# Fitting an antibody to a charged face of PCu(A)C

How does a binder grip a surface where arginines and acidic side chains lie close together, with only small nonpolar patches between them? Burying a charge costs water, so each needs a well-placed partner. This is the problem posed by the copper chaperone PCu(A)C from an Acetobacteraceae bacterium. Every structure and change in binding described here comes from computation, not measurement.

Target sequence: MRWAAAGFLAASVAAVPAAAEGAIDVSRAWTPAVGQARVDAPIYMTVTNHGDAPDSLVRVRCPADLADATEKHATDRGEGGTAMREVKSLAVPAGGTVTLAPDGSHLMLLNVREPLREGQTFRCSLVFQKAGTIPVEVRVAPGGAKEAP

Starting antibody Fv: VH: EVQLQESGPSLVKPSQTLSLTCSVTGDSVTRGEKSWIRKFPGNKLEYMGYIDHHGDTYYHPSLKSRISITRDTSKNQYYLQLNSVTTEDTATYYCASGRFLVWGAGTTVTVSS VL: DIVLTQSPATLSVTPGDSVSLSCRASQSIFDFLHWYQQKSHESPRLLIKYAGTLVSGIPSRFSGSGSGTDFTLSINSVETEDFGMYFCQQVLPEFATFGGGTKLEIK

The two are predicted to dock like this:
Amino acid sequence: MRWAAAGFLAASVAAVPAAAEGAIDVSRAWTPAVGQARVDAPIYMTVTNHGDAPDSLVRVRCPADLADATEKHATDRGEGGTAMREVKSLAVPAGGTVTLAPDGSHLMLLNVREPLREGQTFRCSLVFQKAGTIPVEVRVAPGGAKEAP
Amino acid sequence: EVQLQESGPSLVKPSQTLSLTCSVTGDSVTRGEKSWIRKFPGNKLEYMGYIDHHGDTYYHPSLKSRISITRDTSKNQYYLQLNSVTTEDTATYYCASGRFLVWGAGTTVTVSS
Amino acid sequence: DIVLTQSPATLSVTPGDSVSLSCRASQSIFDFLHWYQQKSHESPRLLIKYAGTLVSGIPSRFSGSGSGTDFTLSINSVETEDFGMYFCQQVLPEFATFGGGTKLEIK
Repeated sequence: MRWAAAGFLAASVAAVPAAAEGAIDVSRAWTPAVGQARVDAPIYMTVTNHGDAPDSLVRVRCPADLADATEKHATDRGEGGTAMREVKSLAVPAGGTVTLAPDGSHLMLLNVREPLREGQTFRCSLVFQKAGTIPVEVRVAPGGAKEAP
Repeated sequence: EVQLQESGPSLVKPSQTLSLTCSVTGDSVTRGEKSWIRKFPGNKLEYMGYIDHHGDTYYHPSLKSRISITRDTSKNQYYLQLNSVTTEDTATYYCASGRFLVWGAGTTVTVSS
Repeated sequence: DIVLTQSPATLSVTPGDSVSLSCRASQSIFDFLHWYQQKSHESPRLLIKYAGTLVSGIPSRFSGSGSGTDFTLSINSVETEDFGMYFCQQVLPEFATFGGGTKLEIK
């Protein structure tokens, strides 16, 4: 059933560009549950660029009643361990797929206002330099999850 | 509880610069998006632009040549400047936080000779 | 910019009537549409977010529906405190836009 597969409709909408320039598809967006307010929470997803030109994610907006802001973070690894740093954009190569995952680059909800409970969903919008704004539904996974629910 | 309050002149002459202040209480001015919106006579609303948590500004293209949004973290305030006003800029001006989650009470500005 | 067209411009009703207000977008905004109430001399009050989600503290007689380009705010059994202006707002692209409003007034 098309409507019973709400995830299909969301994915279809995200994957149906109006023109070749809107070739960005975002899927499997999720965040692990967090048990308390006023903490930061990561968001993970898979971004696929079906186009023949590179693109970049330049801004992210999630609901303001959910968190104060959303940032893009890269994860650096070295002898001293793992460090996150904010970045101005996340590149998505032509024809490529970028996975935002717990061990890599990700988005960060800053200062969530309420606990994020398993099974909850919320909408963010991702602004790409070329593809424009793409809506994304984010699902809250079990606490400690390492993969999409 | 986050509260916003607009302040500034109620009357500005054409060709001058309109300057407004939004005072923020209950949160830092650097958290979330801080916006300016105006409501014209006839109840039409226009989103003017915003300043994000990093201090980067984003302006509606129709105003881009005339608008400036800034902030002062020590006063917990952010500001609107609109240059070269005309009578068509007469409106009630609102500041808003959290991408319109919280609105100020609004301040009416008349542009007239 | 995405244009939002609200209709009717004015809706005159008697308390107890049920009403529907329309907002139509010039292109698809999915469900990225909010509804506001604004009474005279007050700040806008958010009623419905993302087309259909009722904001906490808003009476359950308010509901929203629609997606894509066609959206409806419904008020079941209008009460005297419901009279005022109603605006839709799209929040998908970087620069939100607003509808022209519907005035809900007593008949």

Numbering runs sequentially along each chain. Binder residues are marked heavy or light, and unmarked ones are the target's. Each mutant is made from, and compared with, the best design so far: the incumbent.

## The heavy-chain loops and the charged strands

What happens with heavy Tyr50 to Asp, heavy His53 to Arg and light Tyr50 to Trp? The old residues respectively hydrogen-bond to Arg61, hydrogen-bond to Glu71, and lie against Pro63 and Arg123. The mutant ranks worse. Heavy Asp50 pairs with Arg59 and Arg61, and heavy Arg53 with Glu71 and Glu86, but light Trp50 loses Arg123 and light Glu94 loses Arg59. The new salt bridges may not repay those losses and the cost of shedding water.

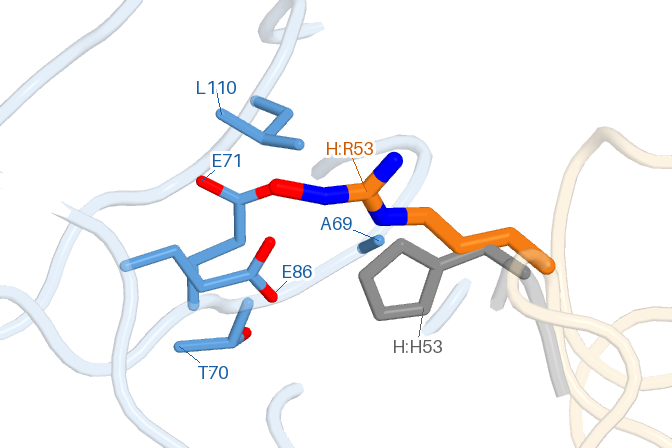
Heavy His53 to Arg near Ala69, Glu71 and Glu86, with the old side chain gray, the new one orange and target residues blue. Throughout, dashed lines are the polar contacts of just the one model drawn; the text counts only contacts that most of the models share.

What about heavy Glu33 to Gly, heavy Asp56 to Asn and heavy Tyr58 to Phe? The acids form salt bridges with Arg61 and Lys88, and the tyrosine rests on Arg59. Predicted affinity falls sharply. No reliable binding geometry emerges, plausibly because two partners for the target's positive charges vanish together.

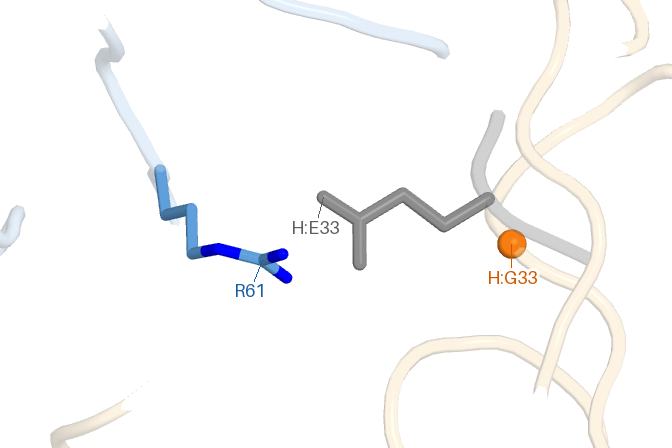
Heavy Glu33 to Gly beside Arg61.

How do heavy Arg31 to Lys and heavy Gly98 to Leu fare? The arginine pairs with Asp68, while the glycine grazes Ala64. The ranking is essentially unchanged, and the incumbent stays. Lysine keeps the salt bridge and leucine only brushes Ala64 and Arg113, so the interface seems to gain little.

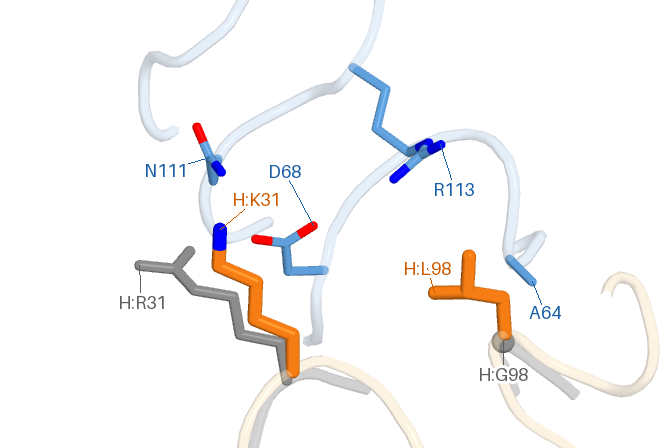
Heavy Arg31 to Lys and heavy Gly98 to Leu near Ala64, Asp68 and Arg113.

## CDR-H3 and the light-chain edge

What follows from heavy Arg99 to Gly, light Phe30 to His and light Pro93 to Trp? The arginine presses against Arg61, the phenylalanine covers Pro135, and the proline skims Thr133. This mutant ranks better and becomes the incumbent. Light His30 still covers Pro135, light Trp93 makes only glancing contact, and light Glu94 now packs against Arg61. Relief of repulsion between the arginines is a likely reason, though no edit is tested alone.

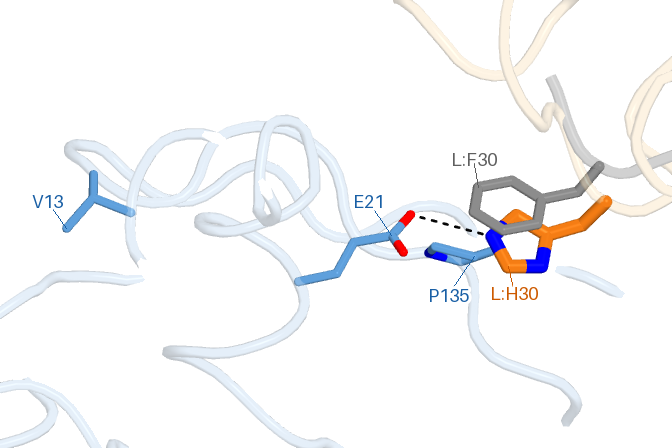
Light Phe30 to His beside Pro135.

What do heavy Asp27 to Phe, light Asp31 to Asn and light Tyr50 to Arg do? Heavy Asp27 scarcely reaches Arg113, light Asp31 pairs with Arg123, and the tyrosine contacts Pro63 and Arg123. The result ranks far worse. Light Arg50 gains a salt bridge with Asp65, but light Asn31 hardly meets Arg123 and heavy Phe27 finds no lasting contact. Depriving Arg123 of its acid and a neighbouring ring probably outweighs the gain.

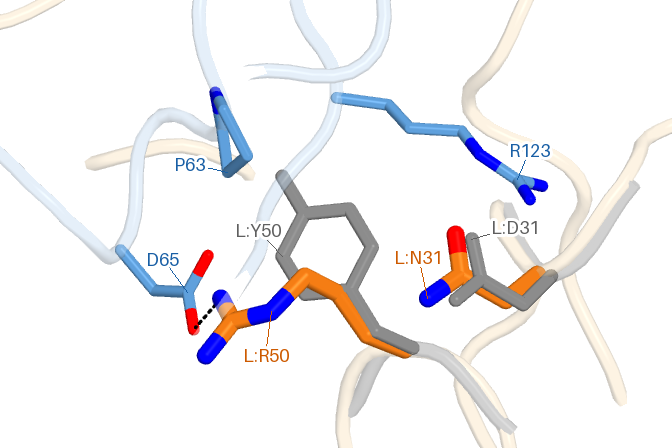
Light Tyr50 to Arg and light Asp31 to Asn near Pro63, Asp65 and Arg123, with the old binder overlaid on the new pose.

How does the site take heavy His53 to Tyr, light Phe32 to Asp and light Val91 to Tyr? The histidine meets Ala69 and Glu71, the phenylalanine spans Arg123, Cys124 and Pro135, and the valine grazes Arg61. Predicted affinity falls. Light Tyr91 engages Arg61, but heavy Tyr53 lacks the Glu71 hydrogen bond and light Asp32 holds no stable contact. A small acid seems a poor substitute for a ring here.

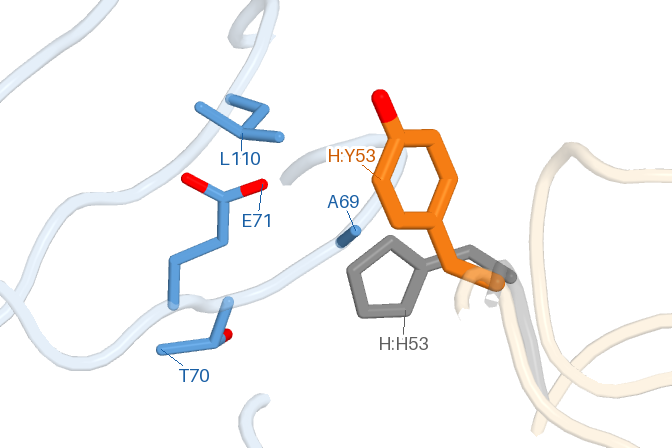
Heavy His53 to Tyr near Ala69, Glu71 and Leu110.

And light Phe32 to Trp with light Glu94 to Pro? The ring covers Arg123, Cys124 and Pro135, while the acid pairs with Arg59 and leans on Arg61. The mutant ranks worse. Tryptophan keeps the ring's contacts and adds Ser125, but proline settles against Val127, away from both arginines. The missing salt bridge may be the cost.

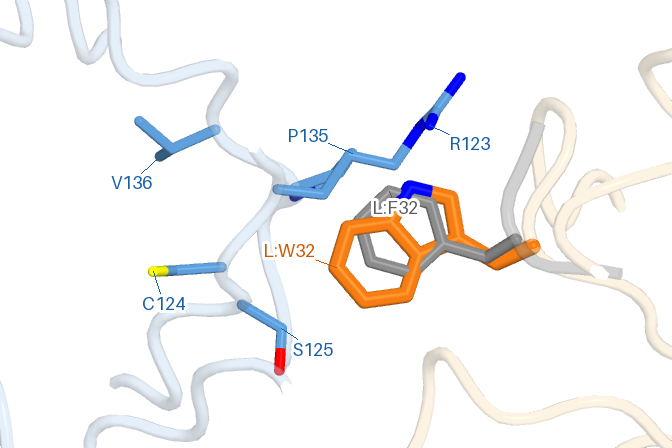
Light Phe32 to Trp near Arg123, Cys124, Ser125 and Pro135.

What comes of light His30 to Arg and light Asp31 to Glu? These residues contact Pro135 and Arg123 respectively. Predicted affinity drops steeply. With no dependable pose, the cause is uncertain: the added arginine may repel Arg123, or the longer acid may fit poorly.

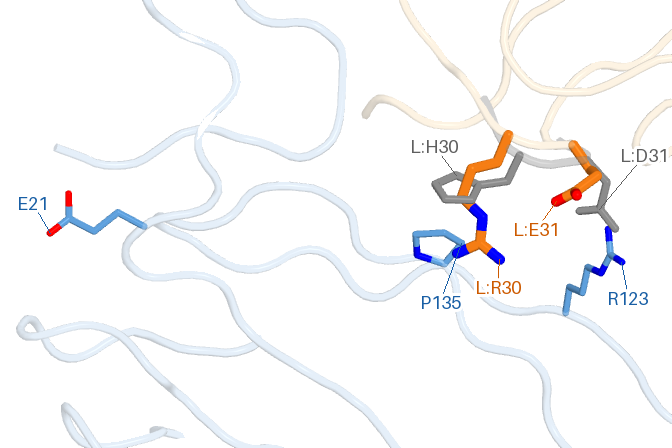
Light His30 to Arg and light Asp31 to Glu near Arg123 and Pro135.

## Around Arg59 and Arg61

What if heavy Arg31 to Lys joins heavy Gly98 to Pro and light Glu94 to Asp? The old residues respectively pair with Asp68, graze Ala64, and pair with Arg59 while touching Arg61. Predicted affinity rises, and all three edits carry forward. Heavy Pro98 packs against Ala64, and light Asp94 forms salt bridges with both Arg59 and Arg61. Heavy Lys31 touches Asp68 without a salt bridge and lies near the like-charged Arg38. The gain plausibly comes from the proline's fit, the shorter acid, or both.

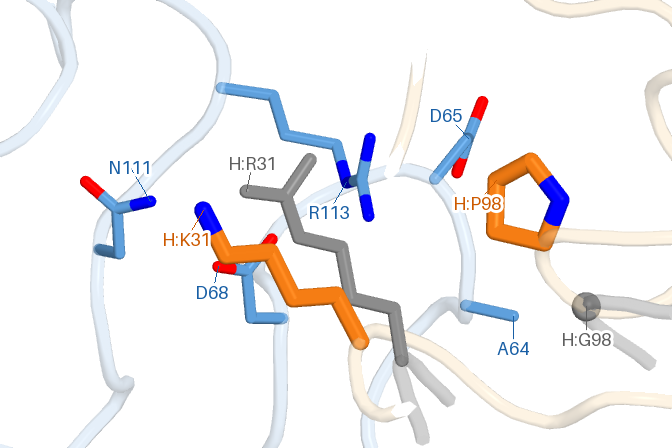
Heavy Arg31 to Lys and heavy Gly98 to Pro near Ala64, Asp65 and Asp68.

Where do light Asp31 to Gln, light Trp93 to Leu and light Asp94 to Val lead? The acids pair with Arg123 and with Arg59 and Arg61, while the tryptophan touches Thr133. This combination ranks worse. Glutamine hydrogen-bonds to Arg123, and leucine and valine make backbone hydrogen bonds to Arg61. Neutral bonds apparently cannot replace the salt bridges.

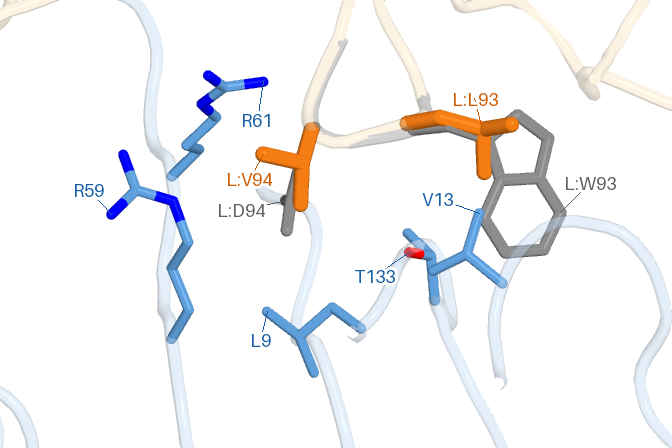
Light Asp94 to Val and light Trp93 to Leu near Arg59, Arg61 and Thr133, with the old binder overlaid on the new pose.

What is the effect of heavy Tyr50 to Asp with heavy Tyr58 to Asn? The rings lie against Arg61 and Arg59 respectively. Predicted affinity declines. Aspartate finds no persistent partner this time, and asparagine barely reaches Arg59. These arginines seem to favor flat rings alongside the acids already present.

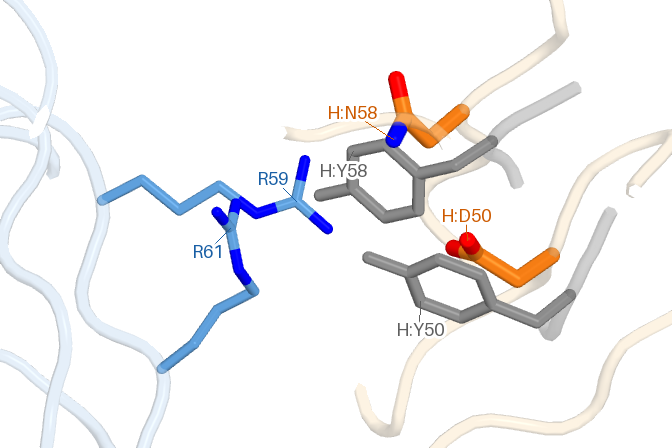
Heavy Tyr58 to Asn and heavy Tyr50 to Asp near Arg59 and Arg61.

How about light His30 to Asn, light Asp31 to Gln and light Asp94 to Gly? The histidine covers Pro135, and the acids pair with Arg123, Arg59 and Arg61. The mutant ranks much worse. Its placement on the target is unresolved, probably reflecting the loss of both acids along with a ring.

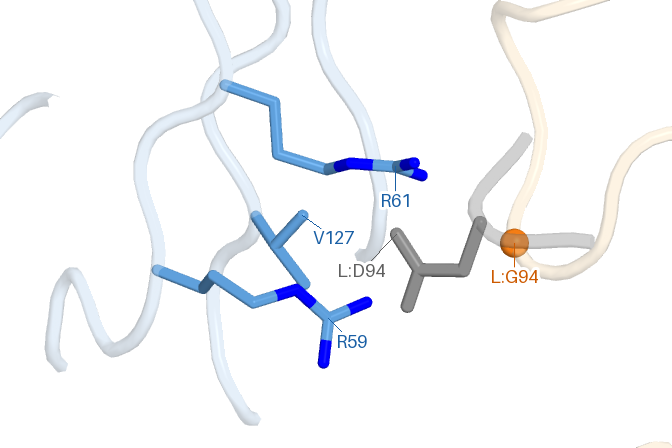
Light Asp94 to Gly near Arg59, Arg61 and Val127.

## CDR-L3 and the Pro135 patch

What results from heavy Gly32 to Pro, light Asp31 to Tyr and light Leu92 to Asp? The glycine's backbone hydrogen-bonds to that of Asp68, the acid pairs with Arg123, and the leucine covers Thr133 and Pro135. Predicted affinity falls a long way. Proline, lacking an amide hydrogen, touches Asp68 without the bond, and the other new side chains only skim the target. All three losses may contribute.

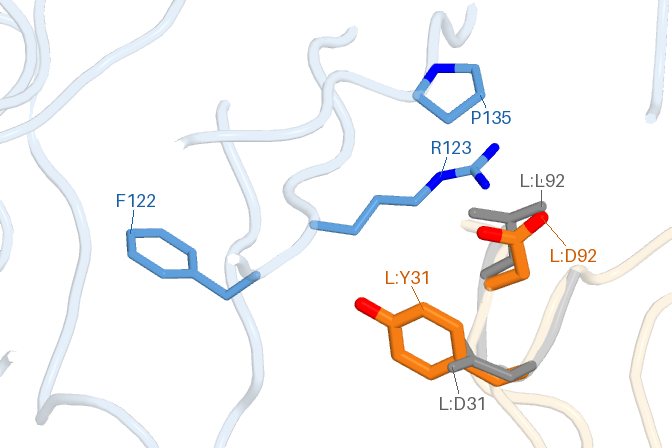
Light Leu92 to Asp and light Asp31 to Tyr near Arg123 and Pro135, with the old binder overlaid on the new pose.

What happens with heavy Phe100 to Leu and light Ala96 to Trp? Neither old residue has a consistent target contact. The mutant ranks better and takes over as incumbent. Heavy Leu100 remains out of contact, whereas light Trp96 packs against Arg61. An indole suits arginine's flat, charged end and may explain the gain, though an indirect effect of the leucine is possible.

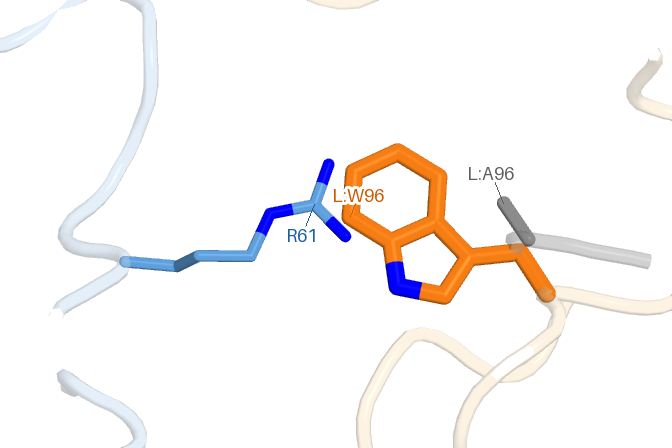
Light Ala96 to Trp beside Arg61.

How do heavy Tyr58 to Met, light Phe32 to Tyr and light Leu92 to Ile compare? The old residues respectively touch Arg59, the Arg123–Cys124–Pro135 patch, and Pro135. Predicted affinity falls. Methionine keeps Arg59, tyrosine adds hydrogen bonds to the backbone of Cys124 and Val136, and isoleucine keeps Pro135 while gaining a backbone hydrogen bond to Ser125. Heavy Pro98 loses contact with Asp65, but the contacts offer no clear explanation.

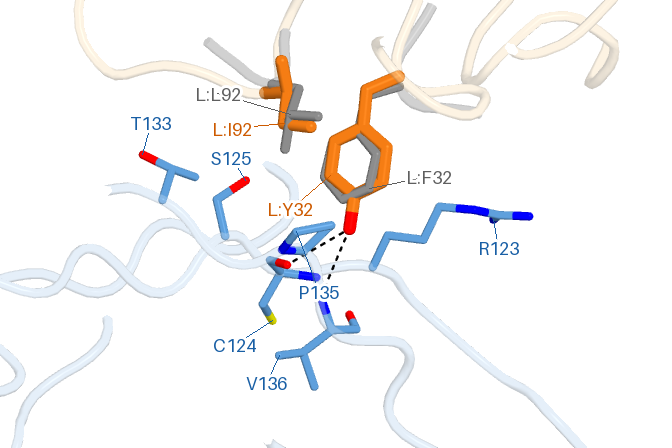
Light Phe32 to Tyr and light Leu92 to Ile near Arg123, Cys124, Pro135 and Val136.

## What this target wants

The best design carries heavy Lys31, Pro98, Gly99 and Leu100, with light His30, Trp93, Asp94 and Trp96. It ranks far better than the start, and its interface is confidently predicted.

Final sequence: VH: EVQLQESGPSLVKPSQTLSLTCSVTGDSVTKGEKSWIRKFPGNKLEYMGYIDHHGDTYYHPSLKSRISITRDTSKNQYYLQLNSVTTEDTATYYCASPGLLVWGAGTTVTVSS VL: DIVLTQSPATLSVTPGDSVSLSCRASQSIHDFLHWYQQKSHESPRLLIKYAGTLVSGIPSRFSGSGSGTDFTLSINSVETEDFGMYFCQQVLWDFWTFGGGTKLEIK

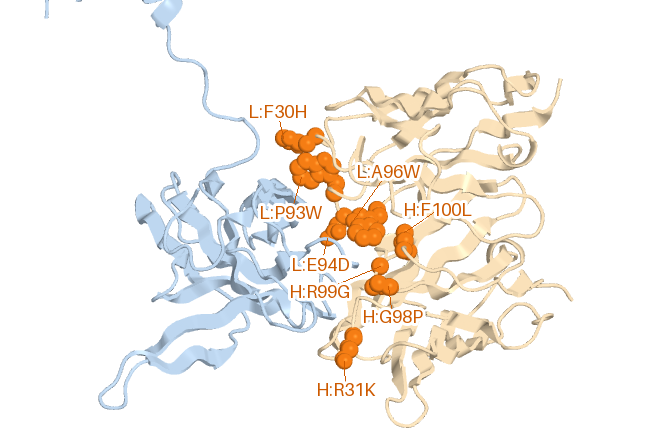
The final complex, with the target pale blue, the binder pale orange and side chains that differ from the start as orange spheres.

Because edits come in groups, preferences at single positions are inferences. Above all, the predictions favor giving the target's arginines both an acid and a ring. Arg59 takes light Asp94 and heavy Tyr58. Arg61 takes heavy Glu33, heavy Tyr50 and light Trp96. Arg123 takes light Asp31, light Phe32 and light Tyr50, and every mutant replacing that aspartate ranks worse.

Around this core, the favored design has a positive side chain at heavy position 31 and an available backbone at heavy Gly32 for Asp68. Heavy His53 and His54 hydrogen-bond to Glu71 and Glu86, and light Lys49 pairs with Asp65. Heavy Pro98 fits against Ala64, while light His30 and Leu92 cover Pro135.

The predictions argue against placing positive charge beside Arg61, neutralizing the paired acids, and trading packed rings or nonpolar side chains for aspartate, even where a new salt bridge looks within reach.